# Interface mutations in a minibinder against a LuxR-type helix-turn-helix protein

## The starting design

The starting design was a helical minibinder of 76 residues. Its target was an HTH LuxR-type domain-containing protein from the Terrabacteria group, possibly represented here by a single domain. All structures and outcomes below came from computer modelling and remain unconfirmed by experiment.

Target sequence: MAAGAHGAVLLAEGLAEEALPVLRDACRRWHELGAVYDAAGACVRLAAAYRALGDEVSAEAEAARAEAAFERLGAHRPVPELPDGLTRRECEVLALVADGRSNRVIGERLFISDRTVARHLTNIFGKIGVTSRTQAVRYAIDHRLTLTR

Starting binder sequence: SEEEFIKEQVREIRENALKLIEKGKDEKLLLMAIVSAESALSEIKDSKSPSIREAYKALRKILRLLERAAIEAANQ

A model of the two together, with the target as the first chain:
């Protein structure tokens, strides 16, 4: 179980003081690993913990860090050396396919319709030269387009 | 057309985000929506098409609402 999930459980149970060190540790590790989505979530949870303890100054600082982290999720990604002309969205879709997710689940996660997911997959298959989902999964593994750490 | 596909995806993200914001309380889903919106914005941030620029601006407004909702959800 990730330290972030442990801290979230503690916070939900009203144990904000105990949640702080767990959440800070998770945030540090996720930043070191480049896991920007998880790091943004940790900043949000840290802000909530500080508010529960009445430390509004620290809470506002962490909320500002969360906002900056959200901006980095979309704005500061390096121009990727994406294989075969895949777009960032296409890499996201392919990674979820490699993680075994259905088109419906991918759509739920990306907040788009399964029809839009299917169109992304058609474009992906054409770009990477495959004709099956199994081949696409292998391609994603070979090019490290999976959700691994 | 590719432009119409882009605008349709943006429309879908905006509609789903508004529903999620209205329901409120699921921090994890709000964070996932933020990531999807940021990715879509990054893909179109440099477009010179006026209609894509309008889609960009509309999605940025939704992104700000999602961010605020995520912080509020974490405070509960």
């Amino acid at each position: 179980m990730a330290a972030g999930a442990h801290g979230a459980v503690l916070l939900a149970e009203g144990l904000a003081e105990e949640a702080l060190p767990v959440l800070r540790d998770a945030c540090r590790r996720w930043h070191e690993l480049g896991a920007v989505y998880d790091a943004a979530g940790a900043c949000v949870r840290l802000a909530a913990a500080y508010r529960a303890l009445g430390d509004e100054v620290s809470a506002e600082a962490e909320a500002a860090r969360a906002e900056a982290a959200f901006e980095r999720l979309g704005a500061h990604r390096p121009v990727p050396e994406l294989p075969d002309g895949l777009t960032r969205r296409e890499c996201e879709v392919l990674a979820l396919v490699a993680d075994g997710r259905s088109n419906r689940v991918i759509g739920e996660r990306l907040f788009i319709s399964d029809r839009t997911v299917a169109r992304h997959l058609t474009n992906i298959f054409g770009k990477i030269g495959v004709t099956s989902r199994t081949q696409a999964v292998r391609y994603a593994i070979d090019h490290r387009l999976t959700l691994t750490r | 057309s590719e432009e119409e596909f882009i605008k349709e995806q943006v429309r879908e993200i905006r509609e789903n985000a508004l529903k999620l914001i209205e329901k409120g309380k699921d921090e994890k889903l709000l964070l996932m929506a933020i990531v999807s919106a940021e990715s879509a914005l990054s893909e179109i941030k440099d477009s010179k098409s006026p209609s894509i620029r309008e889609a960009y601006k509309a999605l940025r407004k939704i992104l700000r609402l999602l961010e605020r909702a995520a912080i509020e959800a974490a405070n509960q």

Binder helix 1 lay along the target segment from F111 to H120 and also reached R89. Helix 2 shared F111 and R89 with it and extended to target Y37, R45, F70, R88 and E92. Each round tested a binder mutation against the parent sequence, meaning the best design up to that point.

## Helix 2, from target R89 to F70

Round 1 introduced S39N at a serine that hydrogen-bonded to target E92. Predicted binding was essentially unchanged, and the parent was kept. The asparagine retained that bond and packed against target R88 and E92, while binder N75 picked up a contact with target A48. Either small polar side chain apparently served here.

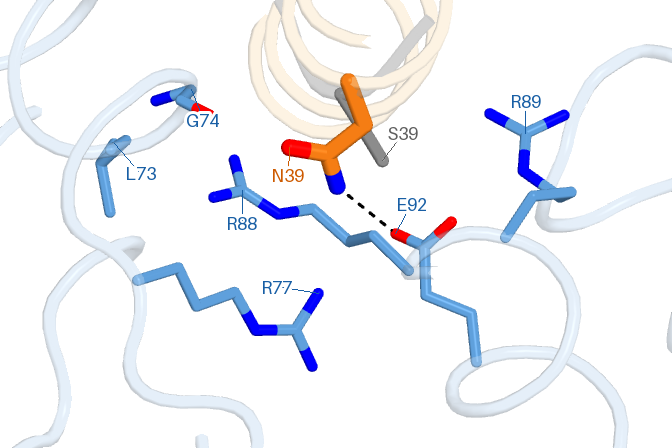
S39N near target R88, R89 and E92, with the old side chain gray, the new one orange and target residues blue. Only one of the repeated predictions is pictured each time, with dashes for its possible hydrogen bonds; a bond that most other predictions lack is treated as absent in the text.

In round 2, S36Y replaced a serine that touched target L110 and hydrogen-bonded to its backbone and to R89. The result was a large predicted loss, and the serine stayed. The variant had no reliable placement on the target, probably because an aromatic ring could not fit where the small hydroxyl made its bonds.

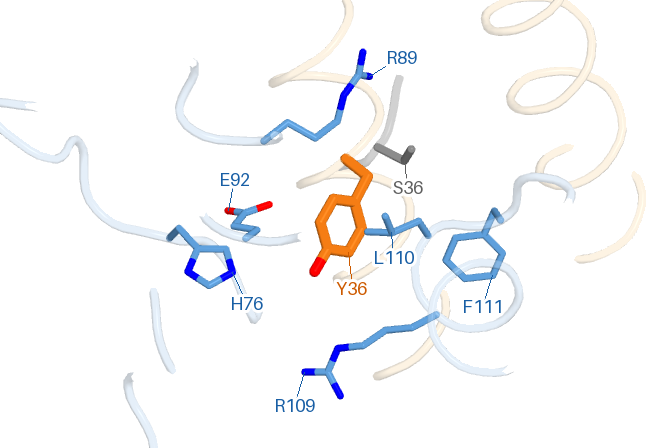
S36Y with target R89, E92, L110 and F111.

Round 3 tested E38Q, whose glutamate rested against target F70. The variant was expected to be a stronger binder and became the parent. The glutamine only grazed F70, so its contacts did not explain the gain. Removing a negative charge near target E71 may have helped.

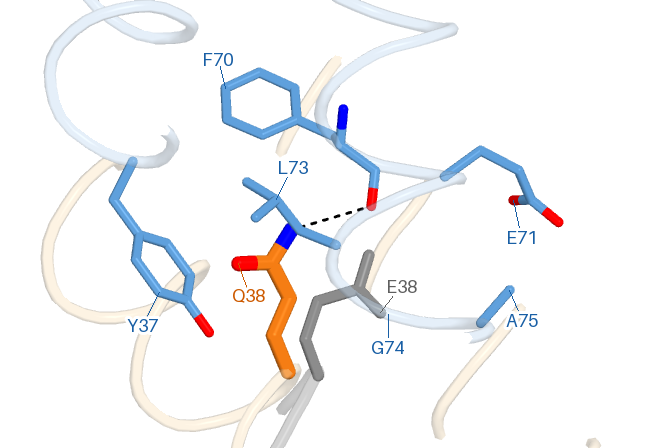
E38Q beside target F70, E71, L73 and G74.

The mutation in round 4, A33I, enlarged an alanine that sat against target F111. Predicted binding stayed about level, and the change was not adopted. Isoleucine also met F111, but binder M32 lost its contact with target R109. There seemed to be room for a branched hydrocarbon, though little reward.

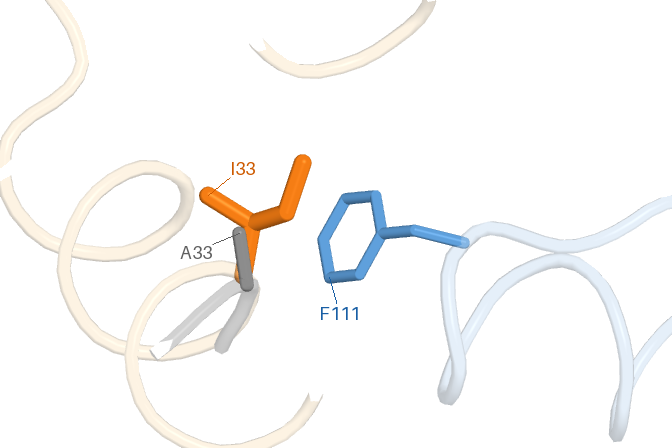
A33I next to target F111.

Round 5 made E43F, removing a glutamate that lay against target R89 and hydrogen-bonded to the backbone of R88 and R89. Predicted binding was far weaker, so the variant was dropped. No dependable pose emerged. A phenyl ring cannot accept those hydrogen bonds, which likely left the backbone groups without a partner.

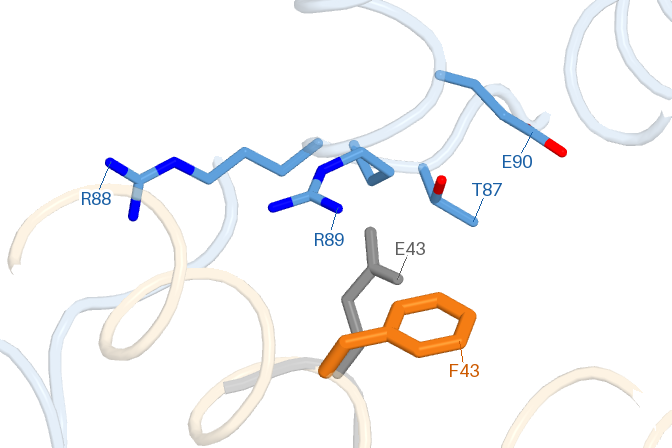
E43F laid onto the parent's pose, with target T87, R88, R89 and E90.

In round 6, V35R was placed at a valine that packed against target Y37. This gave a predicted gain and was carried forward. The arginine still lay against Y37, and binder R64 formed a salt bridge with target E71. Arginine can present both an aliphatic stem and a cation to an aromatic ring, although the benefit may have come partly from the distant bridge.

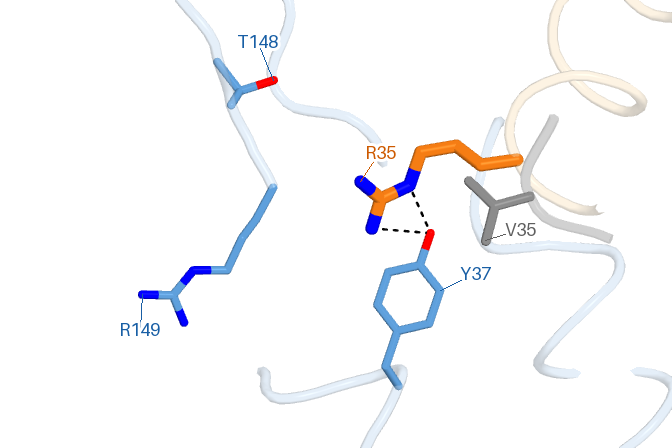
V35R with target Y37, T148 and R149.

Round 7 tried E43D. In the current parent, the glutamate hydrogen-bonded to target T87 and to the backbone of R88 and R89, touching both arginines. Predicted binding was improved, and the mutation joined the parent sequence. Aspartate kept the backbone bonds and packed against T87 and R88, while binder N75 gained a hydrogen bond to target R51. The shorter side chain plausibly held the same carboxylate in place with less flexibility to lose.

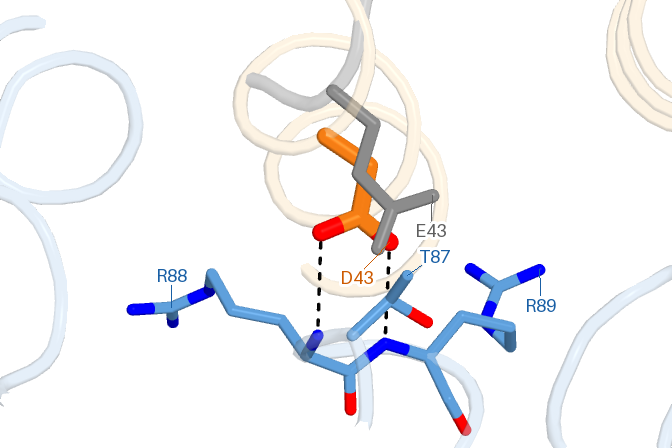
E43D beside target T87, R88 and R89.

## Helices 3 and 1 and the target F70 patch

Round 8 reversed a charge on helix 3 with E67K, where the binder's glutamate touched target F70. There was no clear predicted gain or loss, and the parent stood. The lysine kept the F70 contact and formed a salt bridge with the target's own E67. However, binder I71 lost contact with target E67, and binder N75 lost its bond to target R51, perhaps cancelling the benefit.

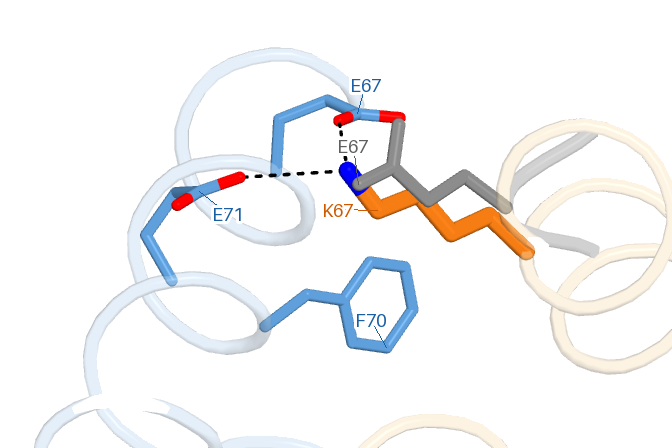
Binder mutation E67K facing target E67, F70 and E71.

In round 9, Q9K altered a helix 1 glutamine that hydrogen-bonded to target R89 and H120 and packed against I112 and T116. The variant was expected to be a much weaker binder and was discarded. Its position on the target could not be established. Lysine lacks the amide's ability to both donate and accept hydrogen bonds, and its charge was probably unwelcome beside R89.

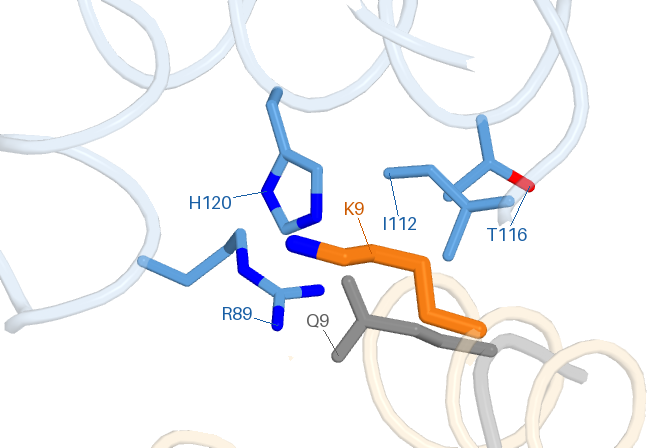
Q9K laid onto the parent's pose, among target R89, I112, T116 and H120.

Round 10 restored the original residue at position 38 with Q38E. By then, the glutamine hydrogen-bonded to the backbone of target F70 and lay against L73 and G74. Predicted binding hardly differed, and glutamine was retained. The pose shifted, and the glutamate found no stable contact. Binder I34 and E67 came away from target F70, as did binder I71 from target E67. Glutamine thus appeared to help seat this side of the binder, but its earlier advantage was not reproduced in this background.

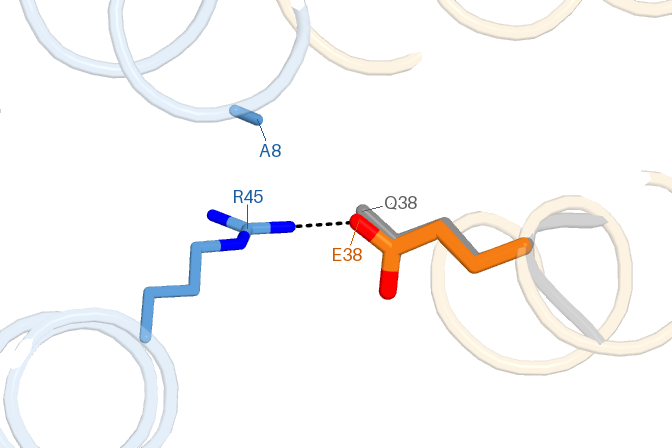
Q38E with target A8 and R45, the parent binder laid onto the new pose.

Round 11 examined F5E, at a helix 1 phenylalanine packed against target T116, R119 and H120. A large predicted loss followed, and the parent was left as it was. The model gave no trustworthy complex. Even with R119 nearby, a carboxylate apparently could not replace the ring's broad packing surface.

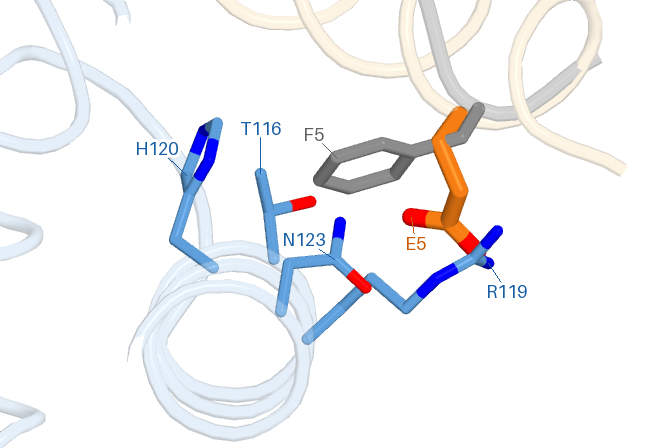
F5E laid onto the parent's pose, with target T116, R119, H120 and N123.

## The start of helix 2, near target R45 and F111

In round 12, E27L removed a glutamate that lay against target R45 and formed a salt bridge with it. Predicted binding was about the same, so glutamate remained. Leucine kept the packing without the bridge, and binder I71 lost its contact with target E67. The ion pair seemed to contribute little, as is common at solvent-exposed sites.

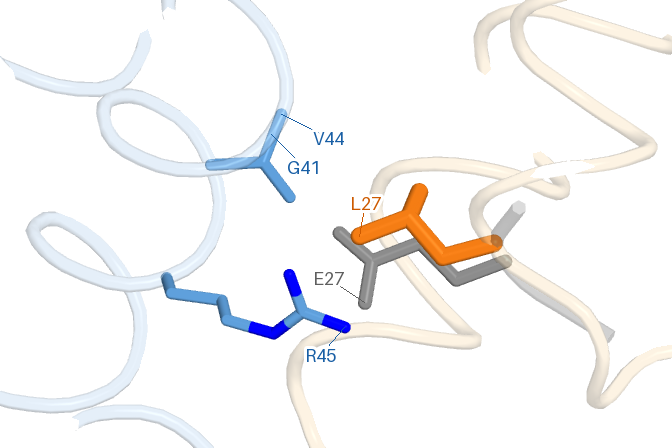
E27L near target G41, V44 and R45.

Round 13 replaced the same R45-paired glutamate through E27V. This variant was also expected to bind much like the parent and was not kept. Valine merely brushed target V44, while new contacts linked binder E12 to target I112 and the backbone of binder N75 to target R51. Neither charge nor length appeared essential at position 27.

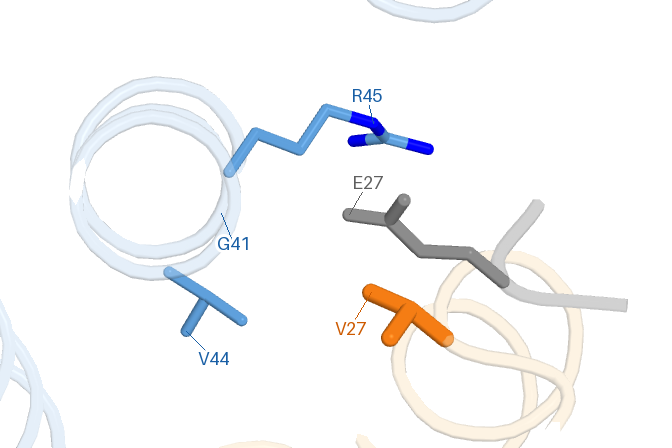
E27V near target G41, V44 and R45.

Round 14 applied A33R to the alanine against target F111. Predicted binding was sharply reduced, and the mutation was rejected. No convincing pose was found. Since isoleucine had been tolerated, the likely problem was arginine's charge or greater length in a nonpolar contact.

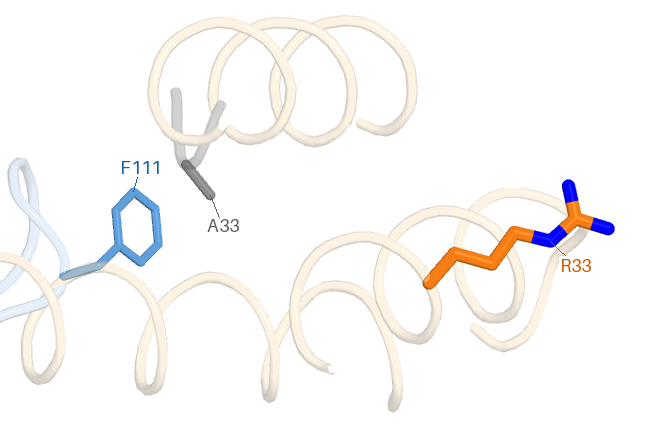
A33R laid onto the parent's pose, beside target F111.

In round 15, A33L offered another replacement for that F111-facing alanine. Predicted binding showed no real change, and alanine was kept. Leucine packed against F111, and binder R35 gained a contact with target R149. As with isoleucine, extra aliphatic bulk seemed acceptable but unnecessary.

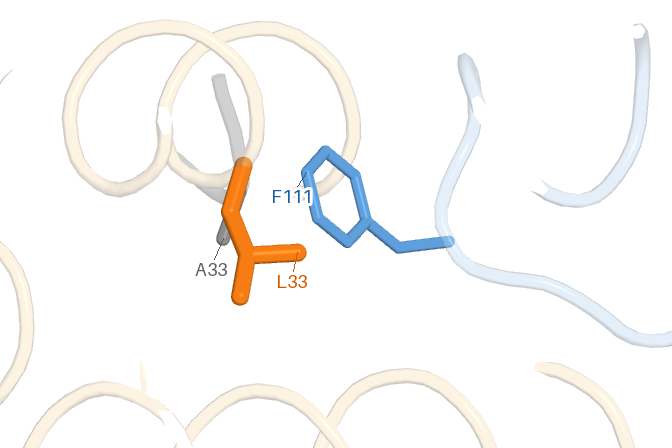
A33L next to target F111.

Round 16 introduced L29F at a leucine in only glancing contact with target F111. The variant was comparable to the parent in predicted binding and was not adopted. Phenylalanine scarcely reached F111 either, suggesting that this position was too peripheral for the rings to pack together.

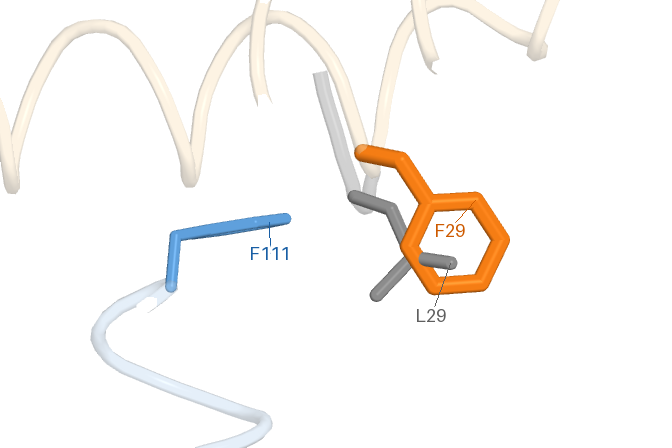
L29F near target F111.

## The final design and the target's preferences

The best design carried V35R/E38Q/E43D. It had a confidently modelled interface and was expected to be a much stronger binder than the starting design.

Final binder sequence: SEEEFIKEQVREIRENALKLIEKGKDEKLLLMAIRSAQSALSDIKDSKSPSIREAYKALRKILRLLERAAIEAANQ

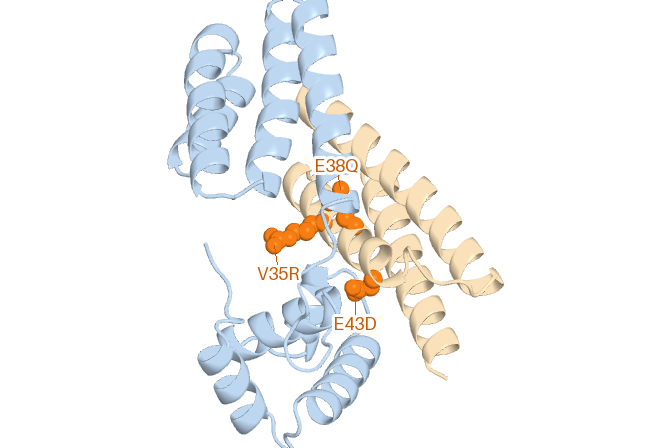
The final complex, with the target pale blue, the binder pale orange and the side chains that differ from the start as orange spheres.

The predictions favored keeping binder F5 as a packing surface against target T116, R119 and H120, and Q9 as a neutral amide bonded to R89 and H120. Beside target R89, they favored a small hydrogen-bonding serine at position 36 and a carboxylate at position 43, preferably aspartate. Target F111 was best served by a nonpolar residue at position 33, where alanine sufficed. Arginine was preferred at position 35 against target Y37 and, less certainly, glutamine at position 38 beside target F70. Binder positions 27, 29, 39 and 67 tolerated the replacements tried, and adding or removing a salt bridge at 67 or 27 made little predicted difference. The changes to avoid, according to the predictions, were an acid at position 5, a positive charge at 9 or 33, and an aromatic ring at 36 or 43.